Student: The target is a HigA2-like helix-turn-helix domain-containing protein from Pseudomonas.

Target sequence: MTEQESYASVWDAICDSPGEATVMKLKSELLMVLQTRVKSCSGKEEAAAFLGITKPRLTELVQGKIDRFTLEQLVQLLVAAGLDVEIQVKPRLPEGH

Starting minibinder sequence: SNTAGMSPGELAARRKRLLSEIAALKNFIKDSISKEDLKEIKKIEKKLEKDIDDPKNRQLFINWARKVIKSPALAQKLKKALKVIIKKLQ

Structure prediction before any mutation:
């Protein structure tokens, strides 16, 4: 405990900039929603057909290979899954506000 | 919300996010750790997926992560990411 690094997420520790970290956090959130939707399917063939992707591509999604997906691709997959995407942008505030 | 505690929905979302961070970190480190360490984290991940609030399951990850952090083969940013997860599980 020699360093006082108070990262809120893994992405803050791994990424070189706040912008990169923000992109990865967004991608992670969308990927989690997709993974939850995939788990509601009875098997990988149903899930792949539902999303309109190949089984190998589905495997990458399930395994959390986040670097294999762009933010655009994740949005497109969410729409294929029957979900709408809304974006909220707000000021970055200090803690306690 | 104006209470100190989390709603059930907020707590569930936090648990899912923590599990997602663990899964992502596992994928980033898999080529930098031994096959034995990778097999172990996969077993621990399954236990955490079942019950991440179980202190025994949390301690399994913490012990594993502290061992892996000592490896000179693992990049510093990945060691820092493991420490983030340890702090969240404590």
């Amino acid at each position: 405990m020699t360093e006082q690094e108070s990262y809120a997420s893994v992405w803050d520790a791994i990424c070189d900039s706040p912008g990169e970290a923000t992109v990865m956090k967004l991608k992670s959130e969308l990927l989690m929603v997709l993974q939850t939707r995939v788990k509601s399917c009875s098997g990988k063939e149903e899930a792949a057909a539902f999303l309109g992707i190949t089984k190998p591509r589905l495997t990458e999604l399930v395994q959390g290979k986040i670097d294999r997906f762009t933010l655009e691709q994740l949005v497109q997959l969410l729409v294929a899954a029957g979900l709408d995407v809304e974006i909220q942008v707000k000021p970055r505030l200090p803690e306690g506000h | 919300s104006n209470t100190a505690g989390m709603s059930p929905g907020e707590l569930a979302a936090r648990r899912k996010r923590l599990l997602s961070e663990i899964a992502a970190l596992k994928n980033f480190i898999k080529d930098s750790i031994s096959k034995e360490d990778l097999k172990e984290i996969k077993k621990i991940e399954k236990k955490l997926e079942k019950d991440i609030d179980d202190p025994k399951n949390r301690q399994l990850f913490i012990n594993w992560a502290r061992k892996v952090i000592k490896s000179p083969a693992l990049a510093q940013k990945l060691k820092k990411a493991l420490k983030v997860i340890i702090k969240k599980l404590q």

Tutor: All structures and binding changes here are computational predictions, not experimental observations.

Student: Does K80R/K88D reduce the binder's affinity for the target?

Tutor: No, predicted affinity seems steady. In binder helix 4, R80 rests against target Y7 and hydrogen-bonds to the backbone of target A13, both of which K80 only grazes. Meanwhile, binder K88's hydrogen bond to the backbone of target A8 disappears, as do contacts from binder N27 and L78. Gains and losses may cancel. The starting design remains the parent, the best so far.

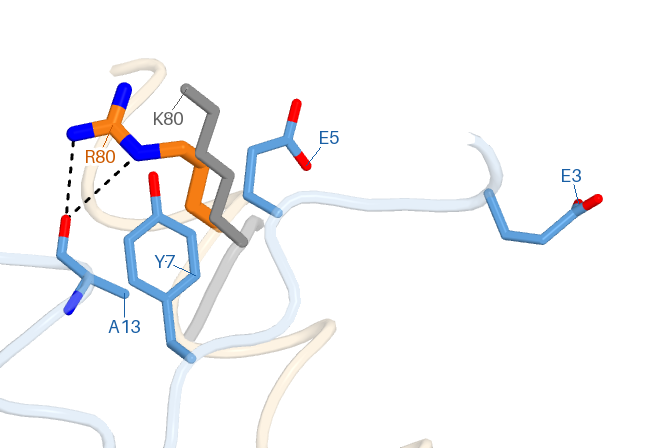
K80R is shown with the old side chain in gray, the new one in orange, and target E3, E5, Y7 and A13 in blue. Dashes in these pictures mark polar contacts in a single prediction; the description keeps to bonds found in a majority of the models.

Student: Does E21V render the binder less effective?

Tutor: Yes, it is predicted to be far less effective. E21, in binder helix 1, lies against target S9 and V10. The valine candidate cannot be placed reliably on the target, so there are no new contacts to explain the drop.

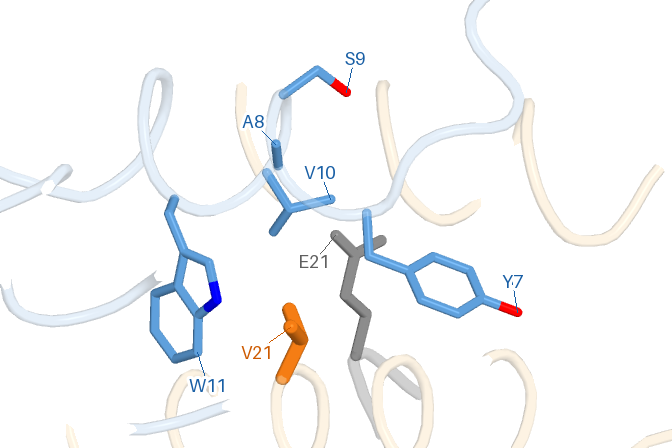
E21V is shown beside target Y7, A8, S9, V10 and W11.

Student: Is the K77V candidate better, worse, or the same as the parent?

Tutor: Worse, in the prediction. Both side chains touch target I14 from helix 4, but with valine, neighboring binder L78 loses its contact with I14. A short, branched residue may suit this stretch of helix less well than flexible lysine.

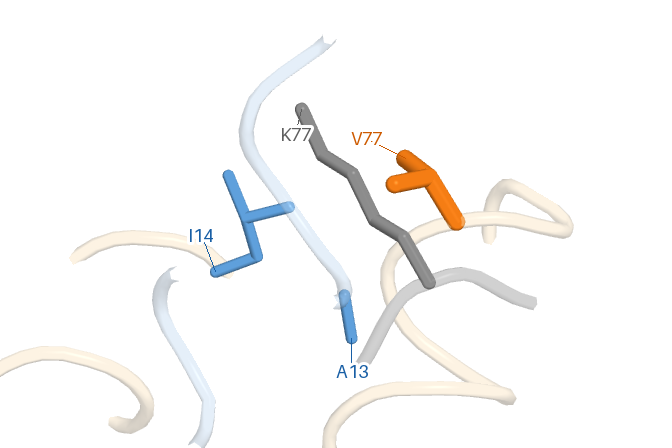
K77V is shown with target A13 and I14.

Student: Does K77I impair binding?

Tutor: Yes, predicted binding is severely impaired. The parent's lysine touches target I14, while this candidate has no dependable bound arrangement. Isoleucine and valine both branch near the backbone and remove a positive charge, and either feature could be responsible.

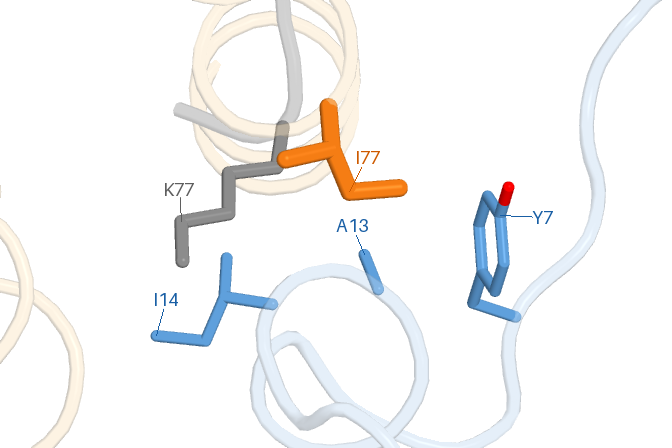
K77I is shown with target Y7, A13 and I14.

Student: Does V84Y improve binding, or is it a liability?

Tutor: It's a predicted liability. In helix 4, valine sits against target loop residues Y7 and S9. Tyrosine instead lies along target A8, S9 and V10, hydrogen-bonding to the A8 backbone, and binder E21 gains a bond to the V10 backbone. However, binder I85 loses its contact with V10. The large ring probably disturbs more than the new bonds repay.

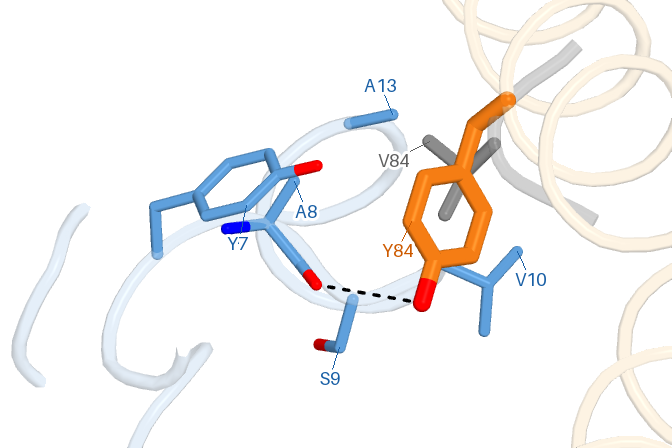
V84Y is shown with target Y7, A8, S9, V10 and A13.

Student: Does S20F reduce affinity for the target?

Tutor: No, predicted affinity rises greatly. Serine, in helix 1, hydrogen-bonds to target S28 and touches target M32. Phenylalanine gives up that bond but nestles among target W11, S28, L31, M32, Q35, G64 and I66. Its ring appears to fill a largely nonpolar pocket that serine leaves open. This candidate becomes the parent.

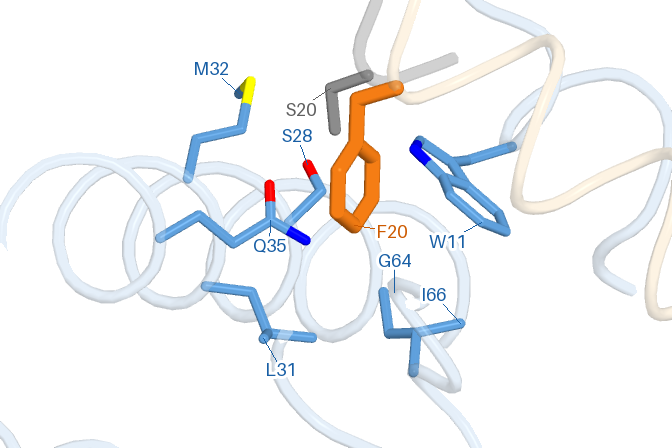
S20F is shown among target W11, S28, L31, M32, Q35, G64 and I66.

Student: Does E21I make this parent less effective at binding?

Tutor: Yes, it is expected to be less effective. Isoleucine keeps glutamate's contact with target V10 and adds target W11, so lost packing is not the explanation. Like valine, it lacks a side chain that can accept a hydrogen bond from the target backbone, which may matter here.

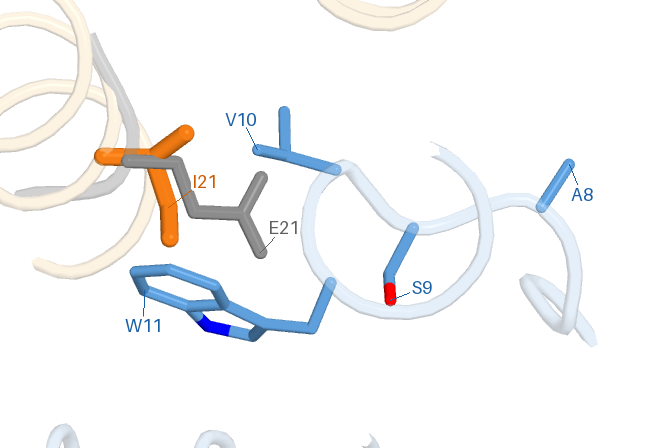
E21I is shown beside target A8, S9, V10 and W11.

Student: Is E49K better, worse, or the same for binding?

Tutor: About the same, as modelled. Position 49, in binder helix 2, makes no lasting target contact with either charge, which probably explains the tolerance. Binder K80 loses its contact with target A13 at no evident cost. The parent stays.

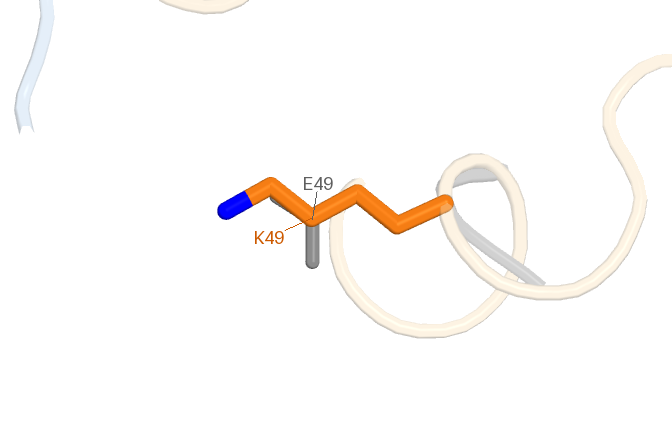
E49K is shown with no target residue close enough to draw.

Student: Does R17Y impair binding?

Tutor: No, predicted binding is left intact. In helix 1, arginine forms a salt bridge with target E29 and leans on target M32, while tyrosine keeps only the latter. Binder E21 gains a hydrogen bond to the target V10 backbone, and binder F20 loses touch with target G64. The salt bridge seems dispensable, but the parent keeps arginine.

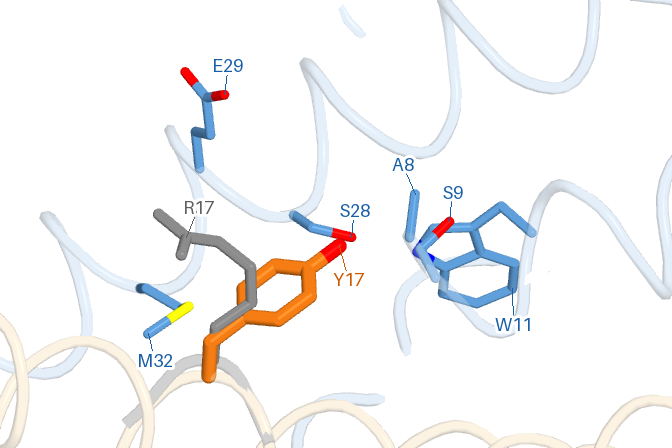
R17Y is shown with target residues including S28, E29 and M32.

Student: Does K16A/L25M improve binding, or is it a liability?

Tutor: Neither; the pair is predicted to be neutral. Both lie in helix 1. Lysine contacts target M32 and hydrogen-bonds to target T36, whereas alanine only brushes M32. Leucine hardly reaches target I14, whereas methionine settles against target V10. The changes may offset each other or each matter little, and the parent stays.

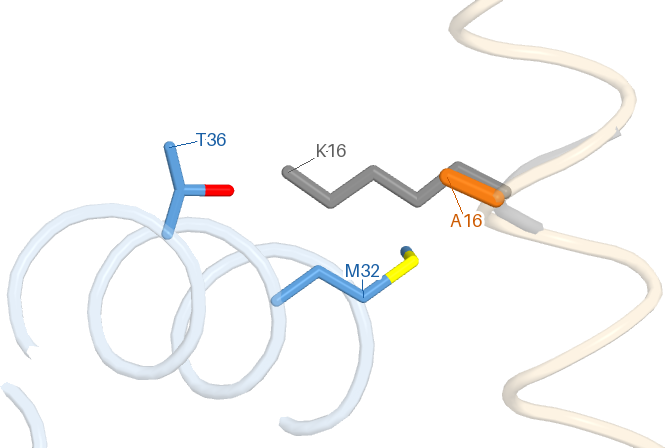
K16A is shown with target M32 and T36.

Student: Does E21R/A81I reduce the binder's affinity?

Tutor: Yes, computed affinity falls sharply. In the parent, both positions touch target V10, and A81 also meets target I14. The candidate has no trustworthy placement on the target. Charge reversal at 21 or crowding at 81 could be responsible, but the pair cannot separate them.

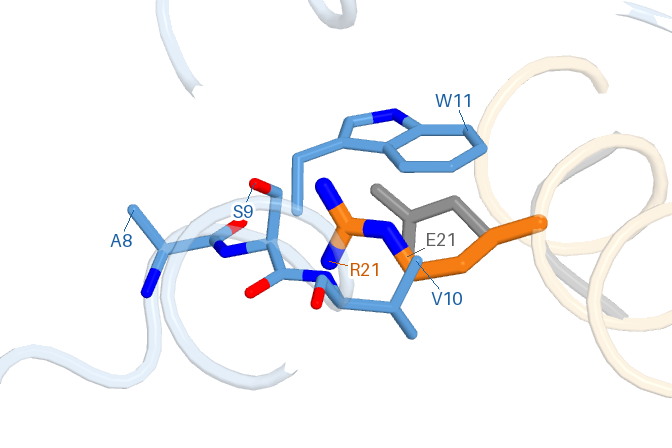
E21R is laid onto the parent's pose beside target A8, S9, V10 and W11.

Student: Does F20M render the binder less effective?

Tutor: Yes, far less effective, by prediction. Methionine retains target S28, L31 and M32 but misses W11, Q35, G64 and I66. Elsewhere, binder F28 loses target I66 and binder K80 loses target A13. Binder E21 gains its bond to the target backbone, and binder K30 no longer sits near like-charged target K65, but these do not compensate. The pocket seems to need a broad ring as well as nonpolar character.

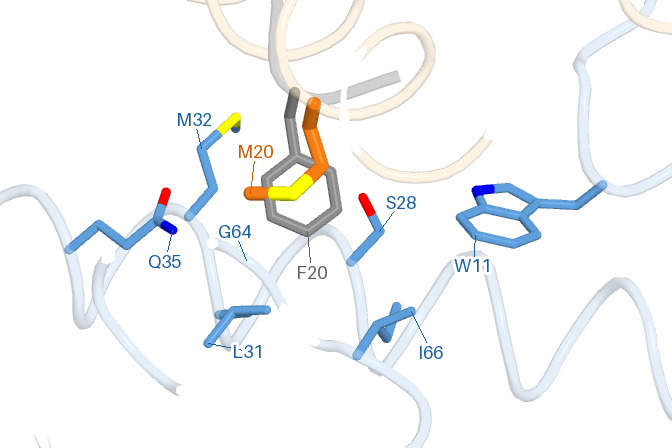
F20M is shown among target W11, S28, L31, M32, Q35, G64 and I66.

Student: Is L25M/L78Y better, worse, or the same as the parent?

Tutor: Better, according to the prediction. Where leucine 25 only skims target I14, methionine contacts target V10, W11 and I14. In helix 4, tyrosine 78 keeps leucine's contact with I14, while binder K80 loses target A13. Fuller nonpolar packing is a plausible cause, but neither change appears alone, and L25M is neutral alongside K16A. Both carry forward into the new parent.

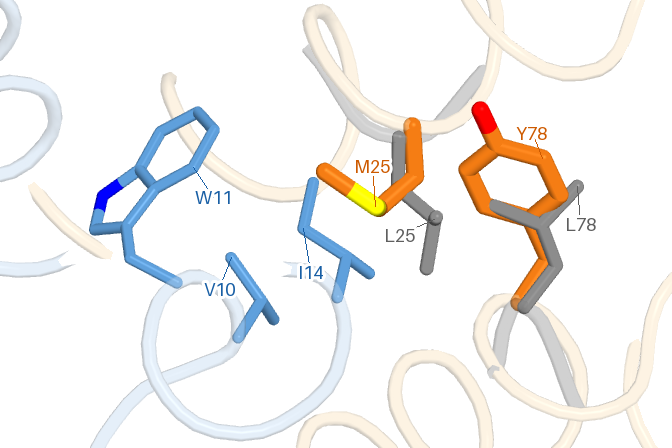
L25M and L78Y are shown with target V10, W11 and I14.

Student: Does A81G impair binding?

Tutor: No, modelled binding holds. Alanine in helix 4 rests on target V10, while glycine only grazes target V10, A13 and I14. Binder M25 also loses target W11, and binder Y78 loses I14. The contacts don't explain why this costs so little. The parent keeps alanine.

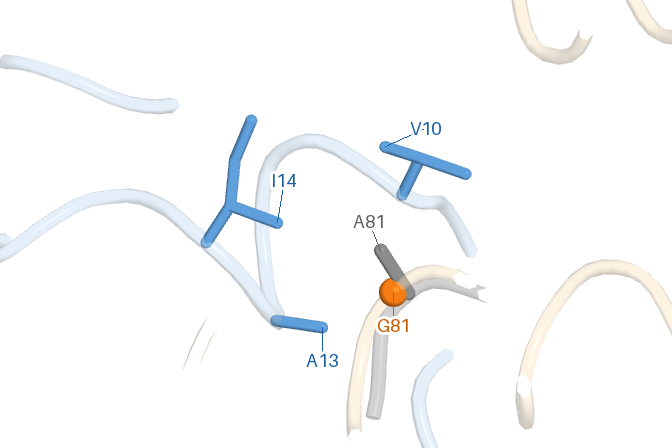
A81G is shown with target V10, A13 and I14.

Student: Does F20S improve binding, or is it a liability?

Tutor: It's a liability in the prediction. Serine hydrogen-bonds to target S28 and touches target M32 but vacates the rest of the pocket. Binder M25 loses target W11 and I14, and binder F28 loses target M24, although binder E21 gains its bond to the target backbone. The ring may therefore also help seat its neighbors.

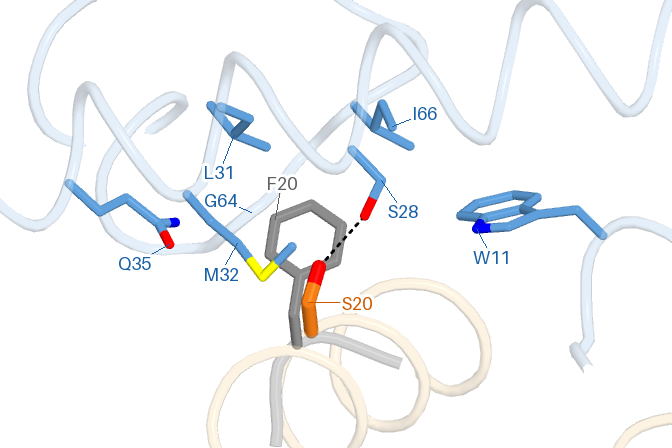
F20S is shown among target W11, S28, L31, M32, Q35, G64 and I66.

Student: Does K80I reduce affinity?

Tutor: No, predicted affinity seems steady. Lysine in helix 4 touches target Y7, and isoleucine adds target E5 and A13. These contacts may be too peripheral to matter, and the parent stays.

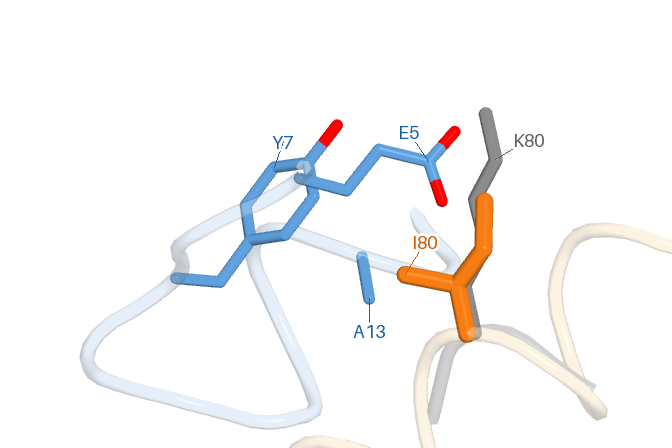
K80I is shown with target E5, Y7 and A13.

Student: Which design is best overall?

Tutor: The one carrying S20F/L25M/L78Y. It is predicted to bind far better than the start, with a confidently modelled interface.

Its sequence is: SNTAGMSPGELAARRKRLLFEIAAMKNFIKDSISKEDLKEIKKIEKKLEKDIDDPKNRQLFINWARKVIKSPALAQKYKKALKVIIKKLQ

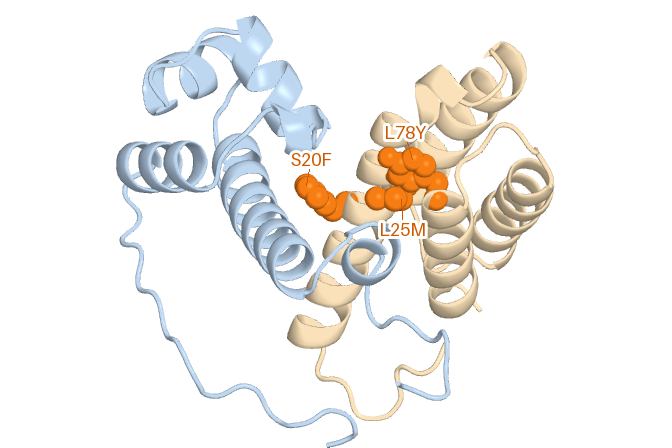
The whole complex shows the target in pale blue and the binder in pale orange, with S20F, L25M and L78Y as orange spheres.

Student: What does this target want from a binder?

Tutor: The predictions favor nonpolar packing from binder helices 1 and 4. Above all, they favor phenylalanine at 20, in the pocket lined by target W11, L31, M32 and I66, over serine or methionine. They also favor binder M25 and Y78 together, around target V10, W11 and I14. Binder A24, F28 and I85 extend that packing, and binder N27 bonds to the target Q63 backbone, though no candidate varies them.

The predictions also favor keeping binder E21 beside target V10, binder K77 beside target I14, and compact valine at binder position 84. Binder positions 16, 17, 49, 80 and 88 appear tolerant of the changes tried, and 81 accepts alanine or glycine. The changes to avoid are valine or isoleucine at 21 or 77, tyrosine at 84, and the E21R/A81I pair. Added nonpolar bulk seems to help where the target offers room for it, but extra contacts alone do not ensure better predicted binding.